Student: What chemical problem does this site pose for a binder?

Tutor: The target is a DUF4286 family protein from Bacteria, and the binder is a nanobody. The site mixes unlike neighbours: greasy or aromatic residues such as Leu69, Phe74, Val91 and Tyr81 sit beside the positive Arg77, Arg78 and Arg92, with the negative Glu34 nearby. A binder has to cover the greasy parts without leaving charges unpaired. Structures and effects here all come from computation, the effects from modelled interface scores, and none has been tested at the bench.

Student: Here are the starting sequences, numbered by simple position along each chain rather than by an antibody scheme.

Target: MSDLPEHMLIVTARVDPSVESEWNHWYDAVHLPEILDCPGFLDARRYVTAFDGQREYVTVYRLASPTALDGEIFNARRGWYQFAAHVTATVRAFTALKMETGS
Starting nanobody: QVQLVESGGGLVQPGGSLRLSCVASGFTLSTYPMNWFRQAPGKEREFVAGVNYGGTRTYYADSVKGRFTVSRDDAKNTVYLQMNSLKPEDTGVYYCKREGLLYGDDLWGQGTQVTVSS

The predicted pose of the binder on its target:
Amino acid sequence: MSDLPEHMLIVTARVDPSVESEWNHWYDAVHLPEILDCPGFLDARRYVTAFDGQREYVTVYRLASPTALDGEIFNARRGWYQFAAHVTATVRAFTALKMETGS
Amino acid sequence: QVQLVESGGGLVQPGGSLRLSCVASGFTLSTYPMNWFRQAPGKEREFVAGVNYGGTRTYYADSVKGRFTVSRDDAKNTVYLQMNSLKPEDTGVYYCKREGLLYGDDLWGQGTQVTVSS
Repeated sequence: MSDLPEHMLIVTARVDPSVESEWNHWYDAVHLPEILDCPGFLDARRYVTAFDGQREYVTVYRLASPTALDGEIFNARRGWYQFAAHVTATVRAFTALKMETGS
Repeated sequence: QVQLVESGGGLVQPGGSLRLSCVASGFTLSTYPMNWFRQAPGKEREFVAGVNYGGTRTYYADSVKGRFTVSRDDAKNTVYLQMNSLKPEDTGVYYCKREGLLYGDDLWGQGTQVTVSS
């Protein structure tokens, strides 16, 4: 339970097959490390699934707080760069839901 | 009242040059990555060039590398696309785009026509 993020950014993406290998290499070797080096970005993991014959990718970032997304360094590094026409993505921020108790 | 307005398009001969401008109003451009896209008749819209938040990085489609230069002047709330050595293949409507982060705050301009023809 304590290993699950209190605050997270979820990036869901699909990528054109024509650039998928290059995009994954860039994402793993360049992009993910640069984002993780931003203030307030604590950890991340990438996931993949097959969906209707096409791969769908998810990146989960652990954030120190939602204000990590306001940082100048993060905002200078975010984006899909040369892949922008080939990637369809959604980005959402979440905070852990406080469980209601019977007390 | 939040909008992007492109200008500077026109008719030019192959080998010629144009400079496109994209002026932002109703918001401060400096906090956003900005991209240029184009759409030729009968084709899908394609990425052309982009510049990150802060202007320290620029990136280009392979088809325009070495010929096009993207830049930003945040004091004028404007992004530029300098297009040199233009080819007929560069013909299309050019759009600038503000790259959002959350909640669908991407913003597109209405486009400016570029025609490269002899």

The first step combines Tyr53Gln + Gly100Ile + Leu102Gln. What do the old residues do?

Tutor: In the binder's CDR2, Tyr53 lies against target residues Glu72, Asn75 and Ala76. In CDR3, Gly100 makes a backbone hydrogen bond to Arg78, and Leu102 covers Val91, Arg92 and Ala93. The trio is predicted to bind much more weakly, so the parent sequence stays. The model settles on no reliable pose. Polar Gln probably suits the greasy surface under Leu102 poorly, but the three effects can't be separated.

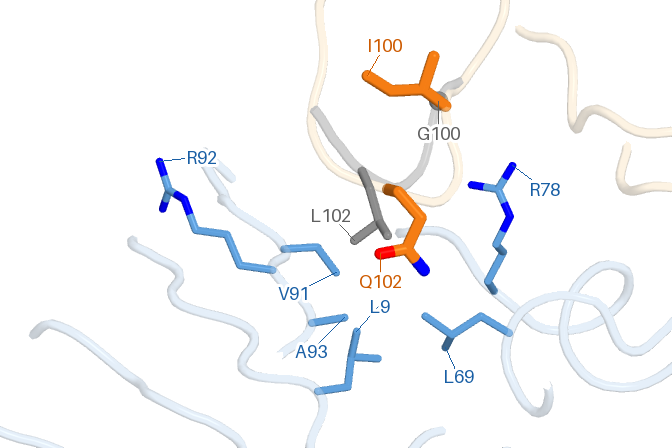
Leu102Gln and Gly100Ile laid onto the earlier pose, old side chains gray, new ones orange, and target residues Leu69, Arg78, Val91 and Arg92 among those in blue. Dashes in these pictures mark polar contacts in a single prediction; the text counts only contacts that most of the models share.

Student: Next, at the same positions, comes Tyr53Leu + Gly100Thr + Leu102Ile. Does it fare differently?

Tutor: The old contacts are the ones just described. This set is also expected to hurt, by a large margin, and the parent sequence is kept. Again no dependable contacts can be read. Ile is as greasy as Leu, so lost greasiness at 102 can't be the whole story; Tyr53 also loses its aromatic ring here.

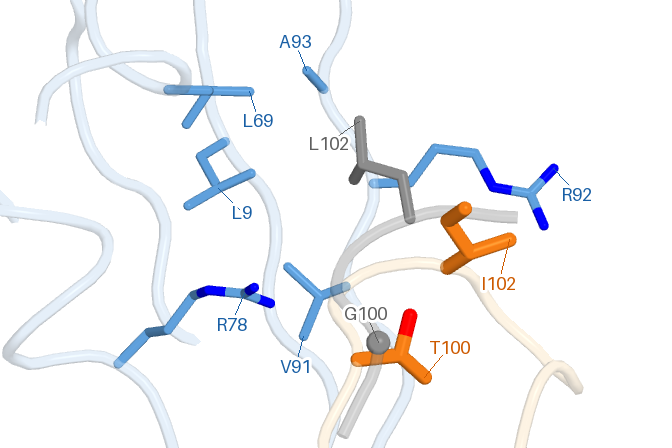
Close-up of Leu102Ile and Gly100Thr, with target residues Leu69, Arg78, Val91 and Arg92 among those drawn.

Student: What about Glu99Asp alone, in CDR3?

Tutor: Glu99 makes a backbone hydrogen bond to the target's Arg78. The change is computed to be strongly unfavorable, and the parent sequence remains. No trustworthy pose emerges. Asp keeps the charge on a shorter side chain, and the recorded bond uses only the backbone, so the contacts don't explain the loss.

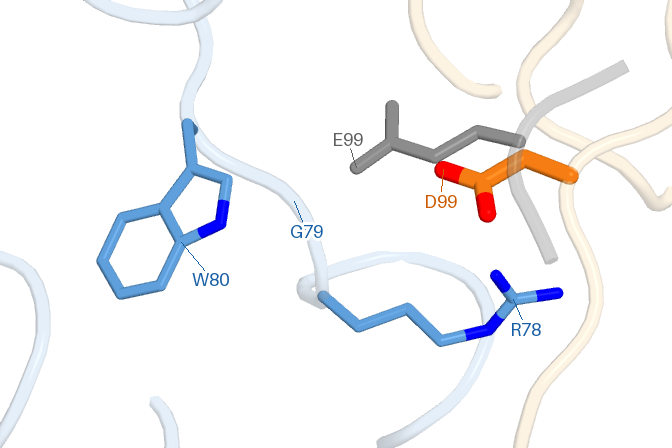
Close-up of Glu99Asp, with target residues Arg78, Gly79 and Trp80.

Student: Then Tyr53Phe + Arg57Ser + Leu102Asn. What does Arg57 contribute?

Tutor: From CDR2, Arg57 forms a salt bridge with the target's Glu34 and a hydrogen bond to Tyr81, which it also packs against, though it sits near the like-charged Arg77. Tyr53 and Leu102 hold their earlier contacts. By the model, this version is far less likely to bind, and it is not carried forward. Its pose is unreliable. Uncharged Ser can't replace the salt bridge, a plausible part of the loss.

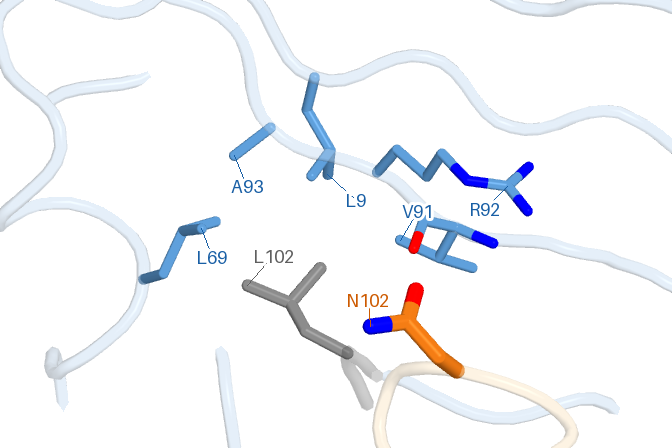
Leu102Asn laid onto the earlier pose, with target residues Leu9, Leu69, Val91, Arg92 and Ala93.

Student: And Tyr53Asn by itself?

Tutor: Here only the ring over Glu72, Asn75 and Ala76 is exchanged. The modelled interaction gets much weaker, and the parent sequence stands. No firm pose shows what Asn touches. Since nothing else changes, the loss belongs to this position; a small polar side chain probably covers less of the surface than Tyr.

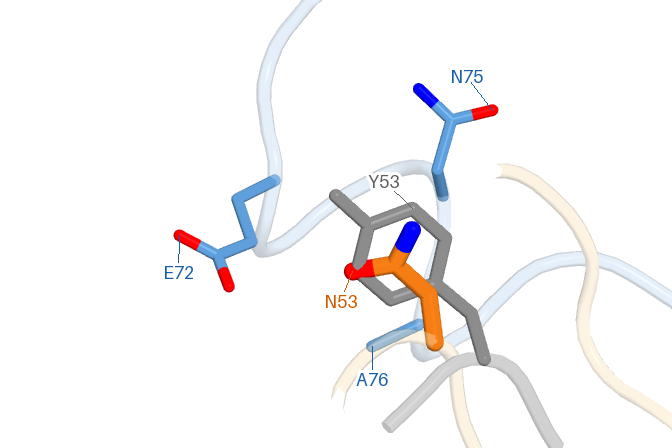
Close-up of Tyr53Asn, with target residues Glu72, Asn75 and Ala76.

Student: The next step is Leu101Tyr, in CDR3. What is Leu101 touching?

Tutor: It packs against the target's Phe74, Arg78 and Val91. The change is predicted to bind more tightly, a plain gain, and becomes the new parent sequence. Tyr101 keeps all three neighbours. Thr31 gains a backbone hydrogen bond to Arg78, while Glu99 loses its own, Pro33 loses its packing on Arg78, and Tyr53 leaves Glu72. That tally is mixed; a larger aromatic surface at 101 is a likely reason, not a proven one.

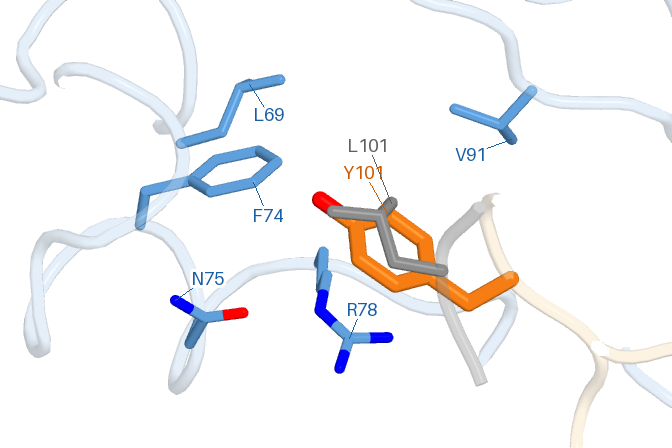
Close-up of Leu101Tyr, with target residues Leu69, Phe74, Asn75, Arg78 and Val91.

Student: On that new parent, consider Pro33Thr + Tyr53Trp + Tyr101Thr.

Tutor: Pro33, in CDR1, now only grazes Arg78; Tyr53 rests on Asn75 and Ala76; Tyr101 covers Phe74, Arg78 and Val91. The combination is expected to hurt badly, so the parent sequence is unchanged. The model gives no steady contacts. Thr101 is smaller and has no ring, which may cost packing, but the blame can't be divided.

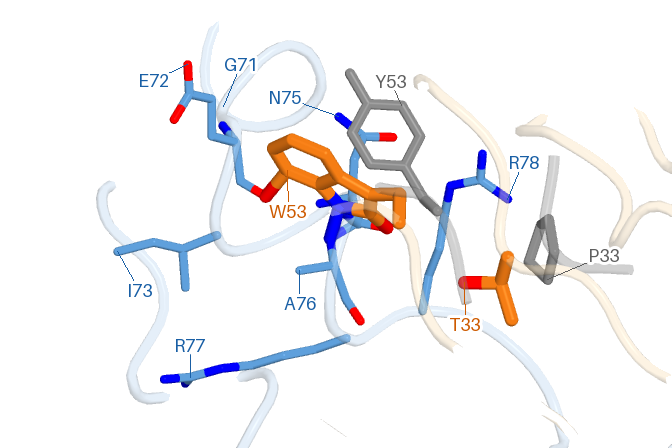
Close-up of Tyr53Trp and Pro33Thr, with target residues Glu72, Asn75, Ala76 and Arg78 among those drawn.

Student: How about Tyr53Asp + Arg57Lys + Tyr101Val?

Tutor: The old Tyr53 and Tyr101 contacts are as before, and Arg57 still pairs with Glu34 and bonds to Tyr81. This set is computed to be highly unfavorable, and it is set aside. No pose is dependable. Lys keeps the positive charge, so charge at 57 alone doesn't account for it; losing two aromatic rings may matter more.

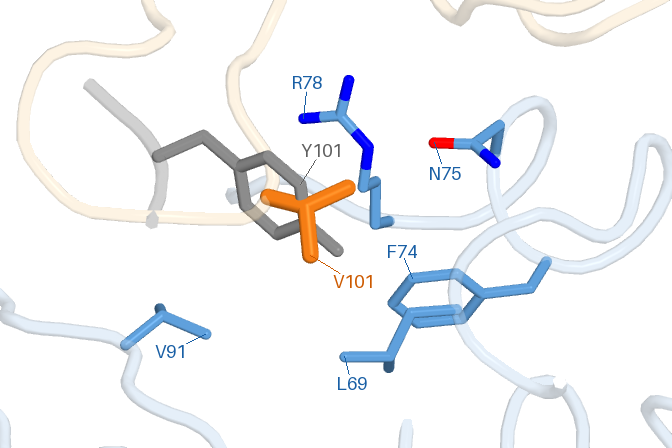
Close-up of Tyr101Val, with target residues Leu69, Phe74, Asn75, Arg78 and Val91.

Student: Now Arg57Glu, alone. What happens when the charge is reversed?

Tutor: The old Arg57 has its salt bridge to Glu34 and its contacts with Tyr81, with Arg77 as a like-charged neighbour. Binding is predicted to be much weaker, and the parent sequence holds. The new pose is uncertain, but a negative side chain can't form that salt bridge and would tend to repel Glu34.

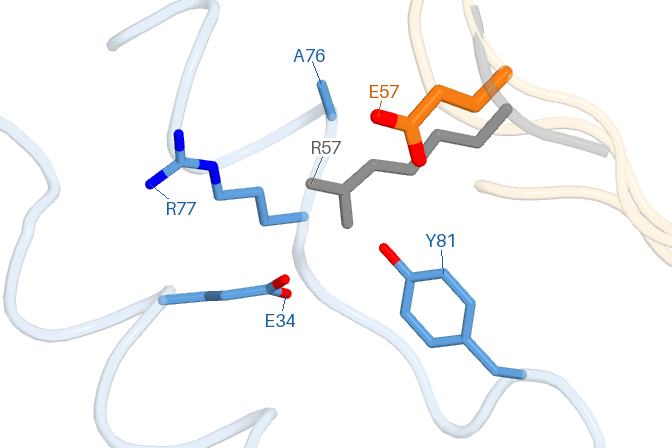
Close-up of Arg57Glu, with target residues Glu34, Ala76, Arg77 and Tyr81.

Student: Next is Asn35Trp + Asn52Val + Tyr53Ser.

Tutor: Asn35, in CDR1, only skims Tyr81 and Ala84. Asn52, in CDR2, hydrogen-bonds to the backbone of Ala76, and Tyr53 packs on Asn75 and Ala76. Together the changes are expected to help, clearly, and they form the new parent sequence. Trp35 now packs on Tyr81 and Ala84, Val52 on Ala76 and Tyr81, while Ser53 keeps only Asn75. Pro33 regains Arg78, Lys97 reaches Ala84, and Trp108 reaches Ala85. Added greasy contact probably outweighs the lost hydrogen bond, though no single change earns the credit.

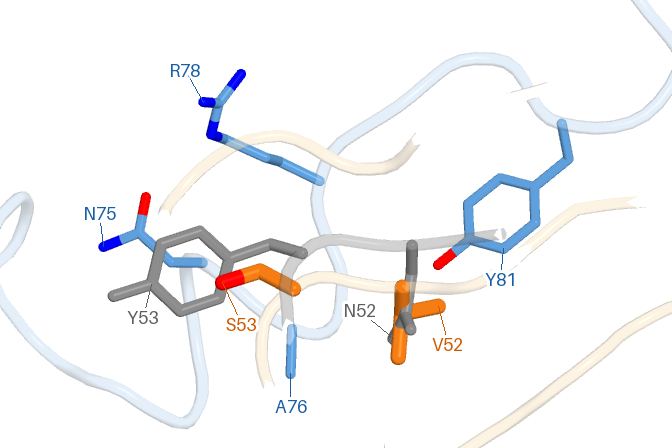
Close-up of Tyr53Ser and Asn52Val, with target residues Asn75, Ala76, Arg78 and Tyr81.

Student: From there, Leu29Phe + Glu99Asp + Tyr103Asp?

Tutor: Leu29 in CDR1 and Tyr103 in CDR3 have no steady target contact. Glu99 now packs on Gly79 and Trp80, and its side chain hydrogen-bonds to Trp80's backbone. By the model, the trio is far less likely to bind, and the parent sequence stays. No pose is firm enough to show why.

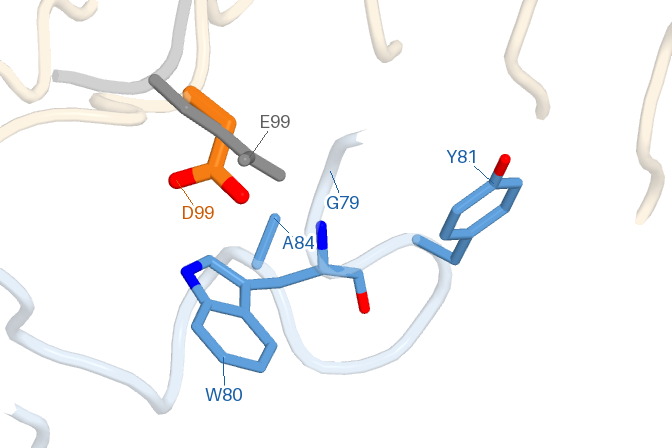
Glu99Asp laid onto the earlier pose, with target residues Gly79, Trp80, Tyr81 and Ala84.

Student: And Arg57Lys + Tyr101Leu + Leu102Trp?

Tutor: Arg57 keeps its salt bridge to Glu34, Tyr101 its three neighbours, and Leu102 now shares a backbone-to-backbone hydrogen bond with Val91 while packing on Arg92. The modelled interaction becomes much weaker, so nothing is carried forward. Contacts can't be read with confidence. Trp is far bulkier than Leu and may not fit at 102, but that is one suspect among three.

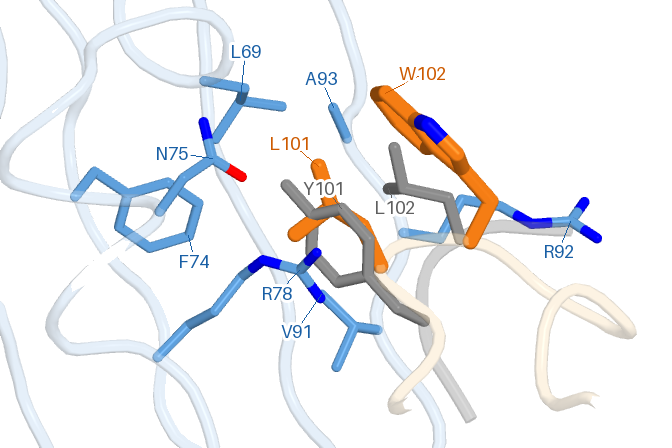
Close-up of Leu102Trp and Tyr101Leu, with target residues Phe74, Arg78, Val91 and Arg92 among those drawn.

Student: What of Trp35Asn + Glu99Asp + Tyr101Gly?

Tutor: Trp35 packs on Tyr81 and Ala84, Glu99 holds Trp80's backbone, and Tyr101 covers Phe74, Arg78 and Val91. The set is computed to be very unfavorable, and the parent sequence is retained. The pose is unclear. Two large aromatic side chains disappear together, which likely costs packing.

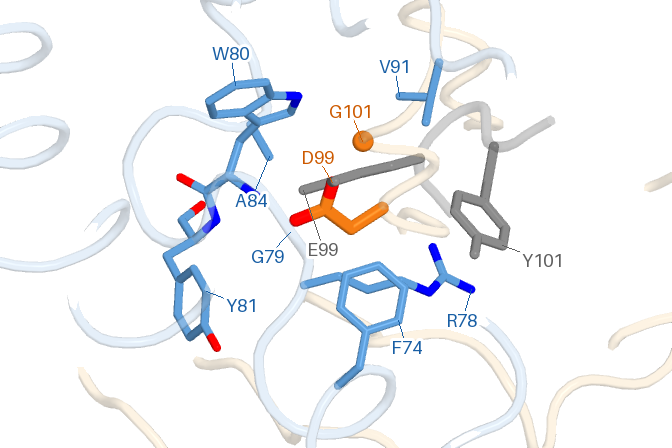
Glu99Asp and Tyr101Gly laid onto the earlier pose, with target residues Phe74, Arg78, Trp80 and Val91 among those drawn.

Student: Then Val52Pro + Glu99Gln + Gly100Thr.

Tutor: Val52 packs on Ala76 and Tyr81, Glu99 has its Trp80 bond, and Gly100 just brushes Val91. This version is predicted to bind far more weakly and is dropped. No reliable contacts remain to inspect. Gln removes Glu99's negative charge, a possible factor, but the three changes are not separable.

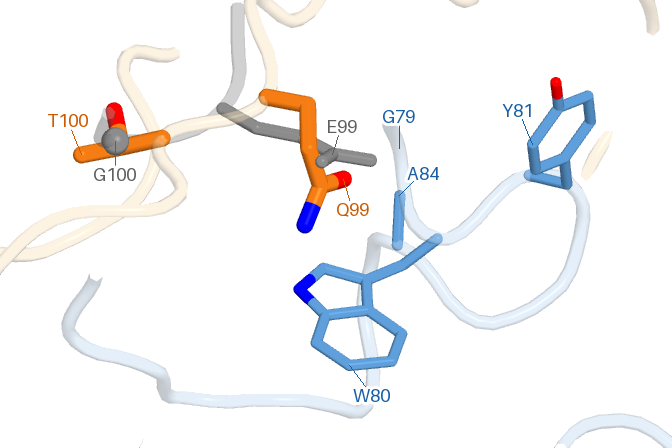
Glu99Gln and Gly100Thr laid onto the earlier pose, with target residues Gly79, Trp80, Tyr81 and Ala84.

Student: Glu99Asp comes up alone again, on this newer parent. Does the background matter?

Tutor: Glu99 now uses its side chain on Trp80's backbone, unlike in the starting design. Even so, the change is expected to hurt, and severely; the parent sequence remains. The model finds no settled pose. The shorter side chain may reach Trp80 less well.

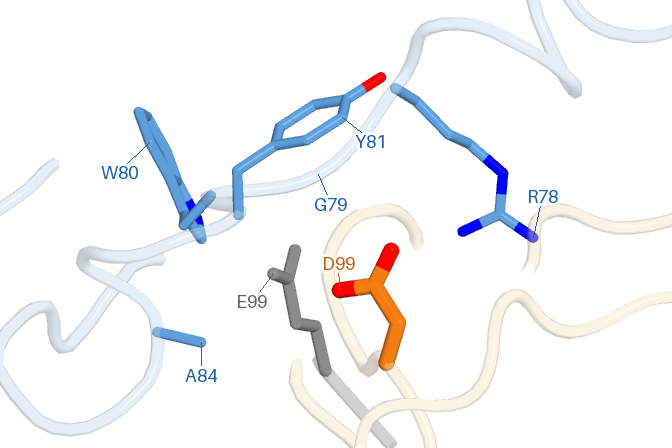
Close-up of Glu99Asp, with target residues Arg78, Gly79, Trp80, Tyr81 and Ala84.

Student: Next, Thr31Tyr + Pro33Trp + Tyr101Phe.

Tutor: Thr31 makes a backbone hydrogen bond to Arg78, Pro33 packs on the same residue, and Tyr101 covers it too, along with Phe74 and Val91. The modelled interaction weakens greatly, and the parent sequence is kept. No pose can be trusted. Two much bulkier CDR1 side chains could crowd the area around Arg78.

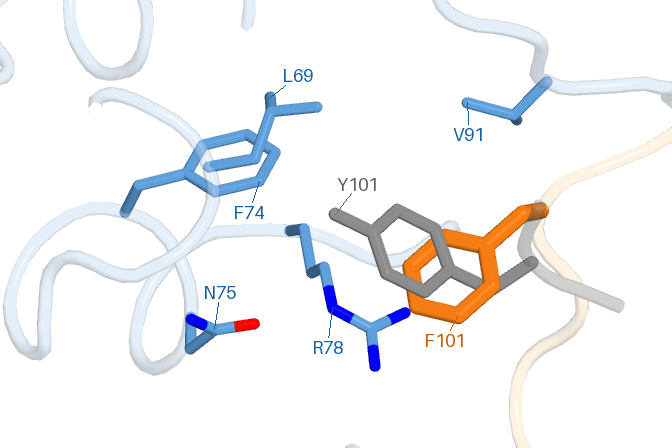
Tyr101Phe laid onto the earlier pose, with target residues Leu69, Phe74, Asn75, Arg78 and Val91.

Student: Leu29Phe also appears alone. Can it matter without touching the target?

Tutor: Leu29 indeed has no steady target contact. Yet the change is computed to be strongly unfavorable, and the parent sequence is unaltered. The contacts don't explain it; the larger ring may disturb the CDR1 loop itself.

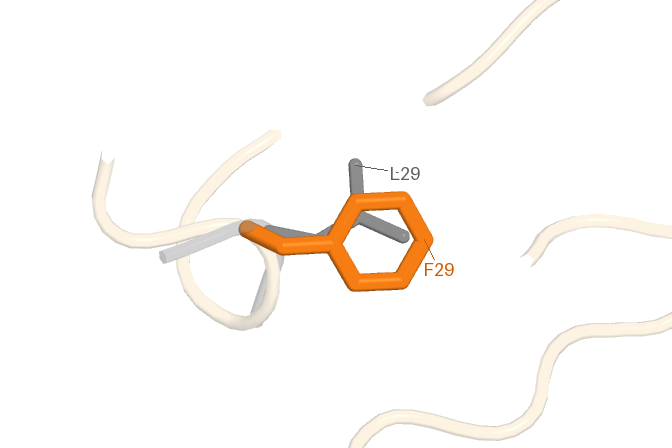
Leu29Phe laid onto the earlier pose, with no target residue close enough to be drawn.

Student: Now Tyr32Val + Tyr101Phe + Asp106Tyr.

Tutor: Tyr32 in CDR1 merely grazes Arg78, Asp106 in CDR3 merely grazes Val87, and Tyr101 keeps its usual three neighbours. By the model, binding is much less likely, so the parent sequence stays. The pose is again undefined. Phe keeps the ring at 101 but drops the hydroxyl; whether that matters is hidden by the other two changes.

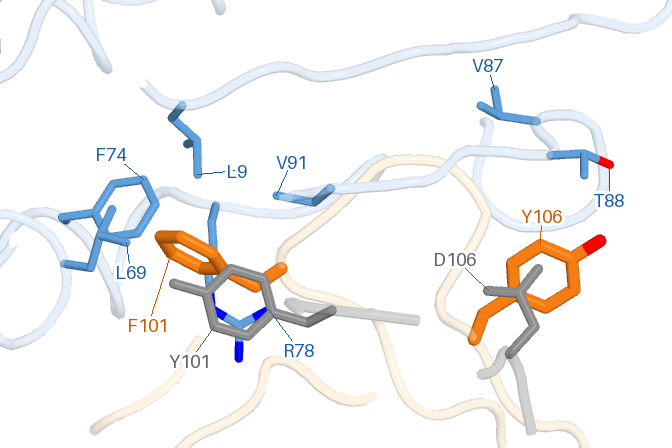
Tyr101Phe and Asp106Tyr laid onto the earlier pose, with target residues Phe74, Arg78, Val87 and Val91 among those drawn.

Student: And Glu99Asp + Tyr103Asp + Gly104Ala?

Tutor: Glu99 packs on Gly79 and Trp80 and bonds to Trp80's backbone; Tyr103 and Gly104 have no steady target contact. This set is predicted to bind more tightly, a plain improvement, and it replaces the parent sequence. Asp99 keeps the Trp80 bond and packing, and Tyr32 now packs on Arg78. Asp103 and Ala104 still touch nothing steadily. Since Glu99Asp alone hurts in the same background, its partners seem to make it tolerable, perhaps by reshaping the loop.

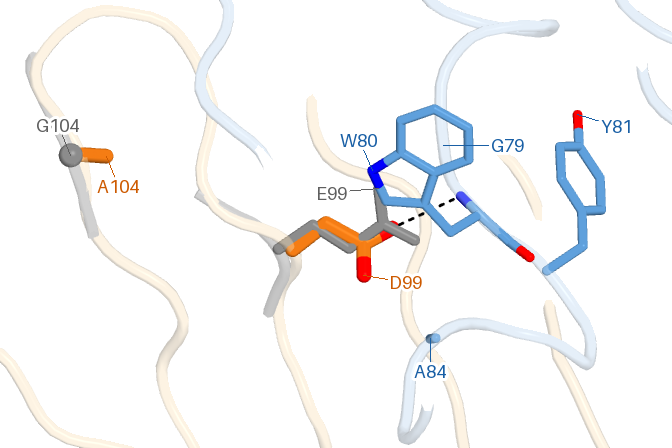
Close-up of Glu99Asp and Gly104Ala, with target residues Gly79, Trp80, Tyr81 and Ala84.

Student: So which design ends up best?

Tutor: This last one, predicted to bind far more tightly than the starting design, with a confident modelled interface.

Final nanobody: QVQLVESGGGLVQPGGSLRLSCVASGFTLSTYPMWWFRQAPGKEREFVAGVVSGGTRTYYADSVKGRFTVSRDDAKNTVYLQMNSLKPEDTGVYYCKRDGYLDADDLWGQGTQVTVSS

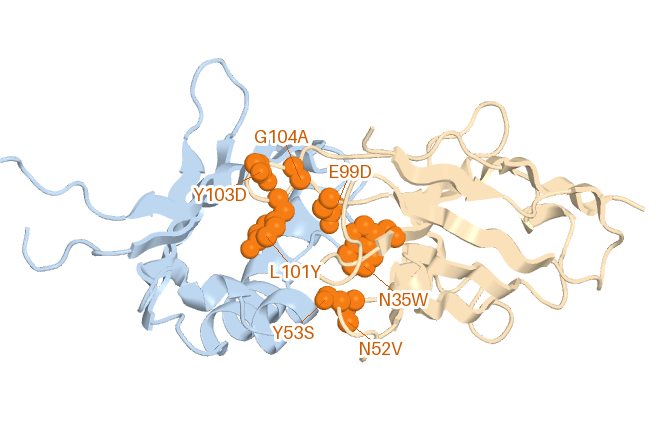
The whole final complex, target pale blue and binder pale orange, with side chains that differ from the start as orange spheres.

Student: What, then, does this target want from a binder?

Tutor: The predictions favor aromatic and greasy side chains over its greasy patches: Tyr101 on Phe74, Arg78 and Val91, Trp35 on Gly79, Tyr81 and Ala84, and Val52 on Ala76 and Tyr81. Only Tyr101 earns its credit alone, over Leu; Trp35 and Val52 arrive together. They also favor a positive charge at 57 to meet Glu34. Reversing it is clearly costly, while Lys and Ser fail only in company. At 99, an acidic side chain bonding to Trp80's backbone suits the model, but Asp works only alongside Asp103 and Ala104.

Student: And what should a designer avoid?

Tutor: Leu29Phe, which hurts alone, and Asn at 53 in the starting background, although Ser is accepted there beside Trp35 and Val52. Leu102 is best left in place: Gln, Ile, Asn and Trp all appear in losing sets, though never alone. The same caution covers Gly100 and bulky replacements at 31 and 33. The broader lesson is that a side chain's value depends on its neighbours, so a change that fails in one background may deserve another look in a different one.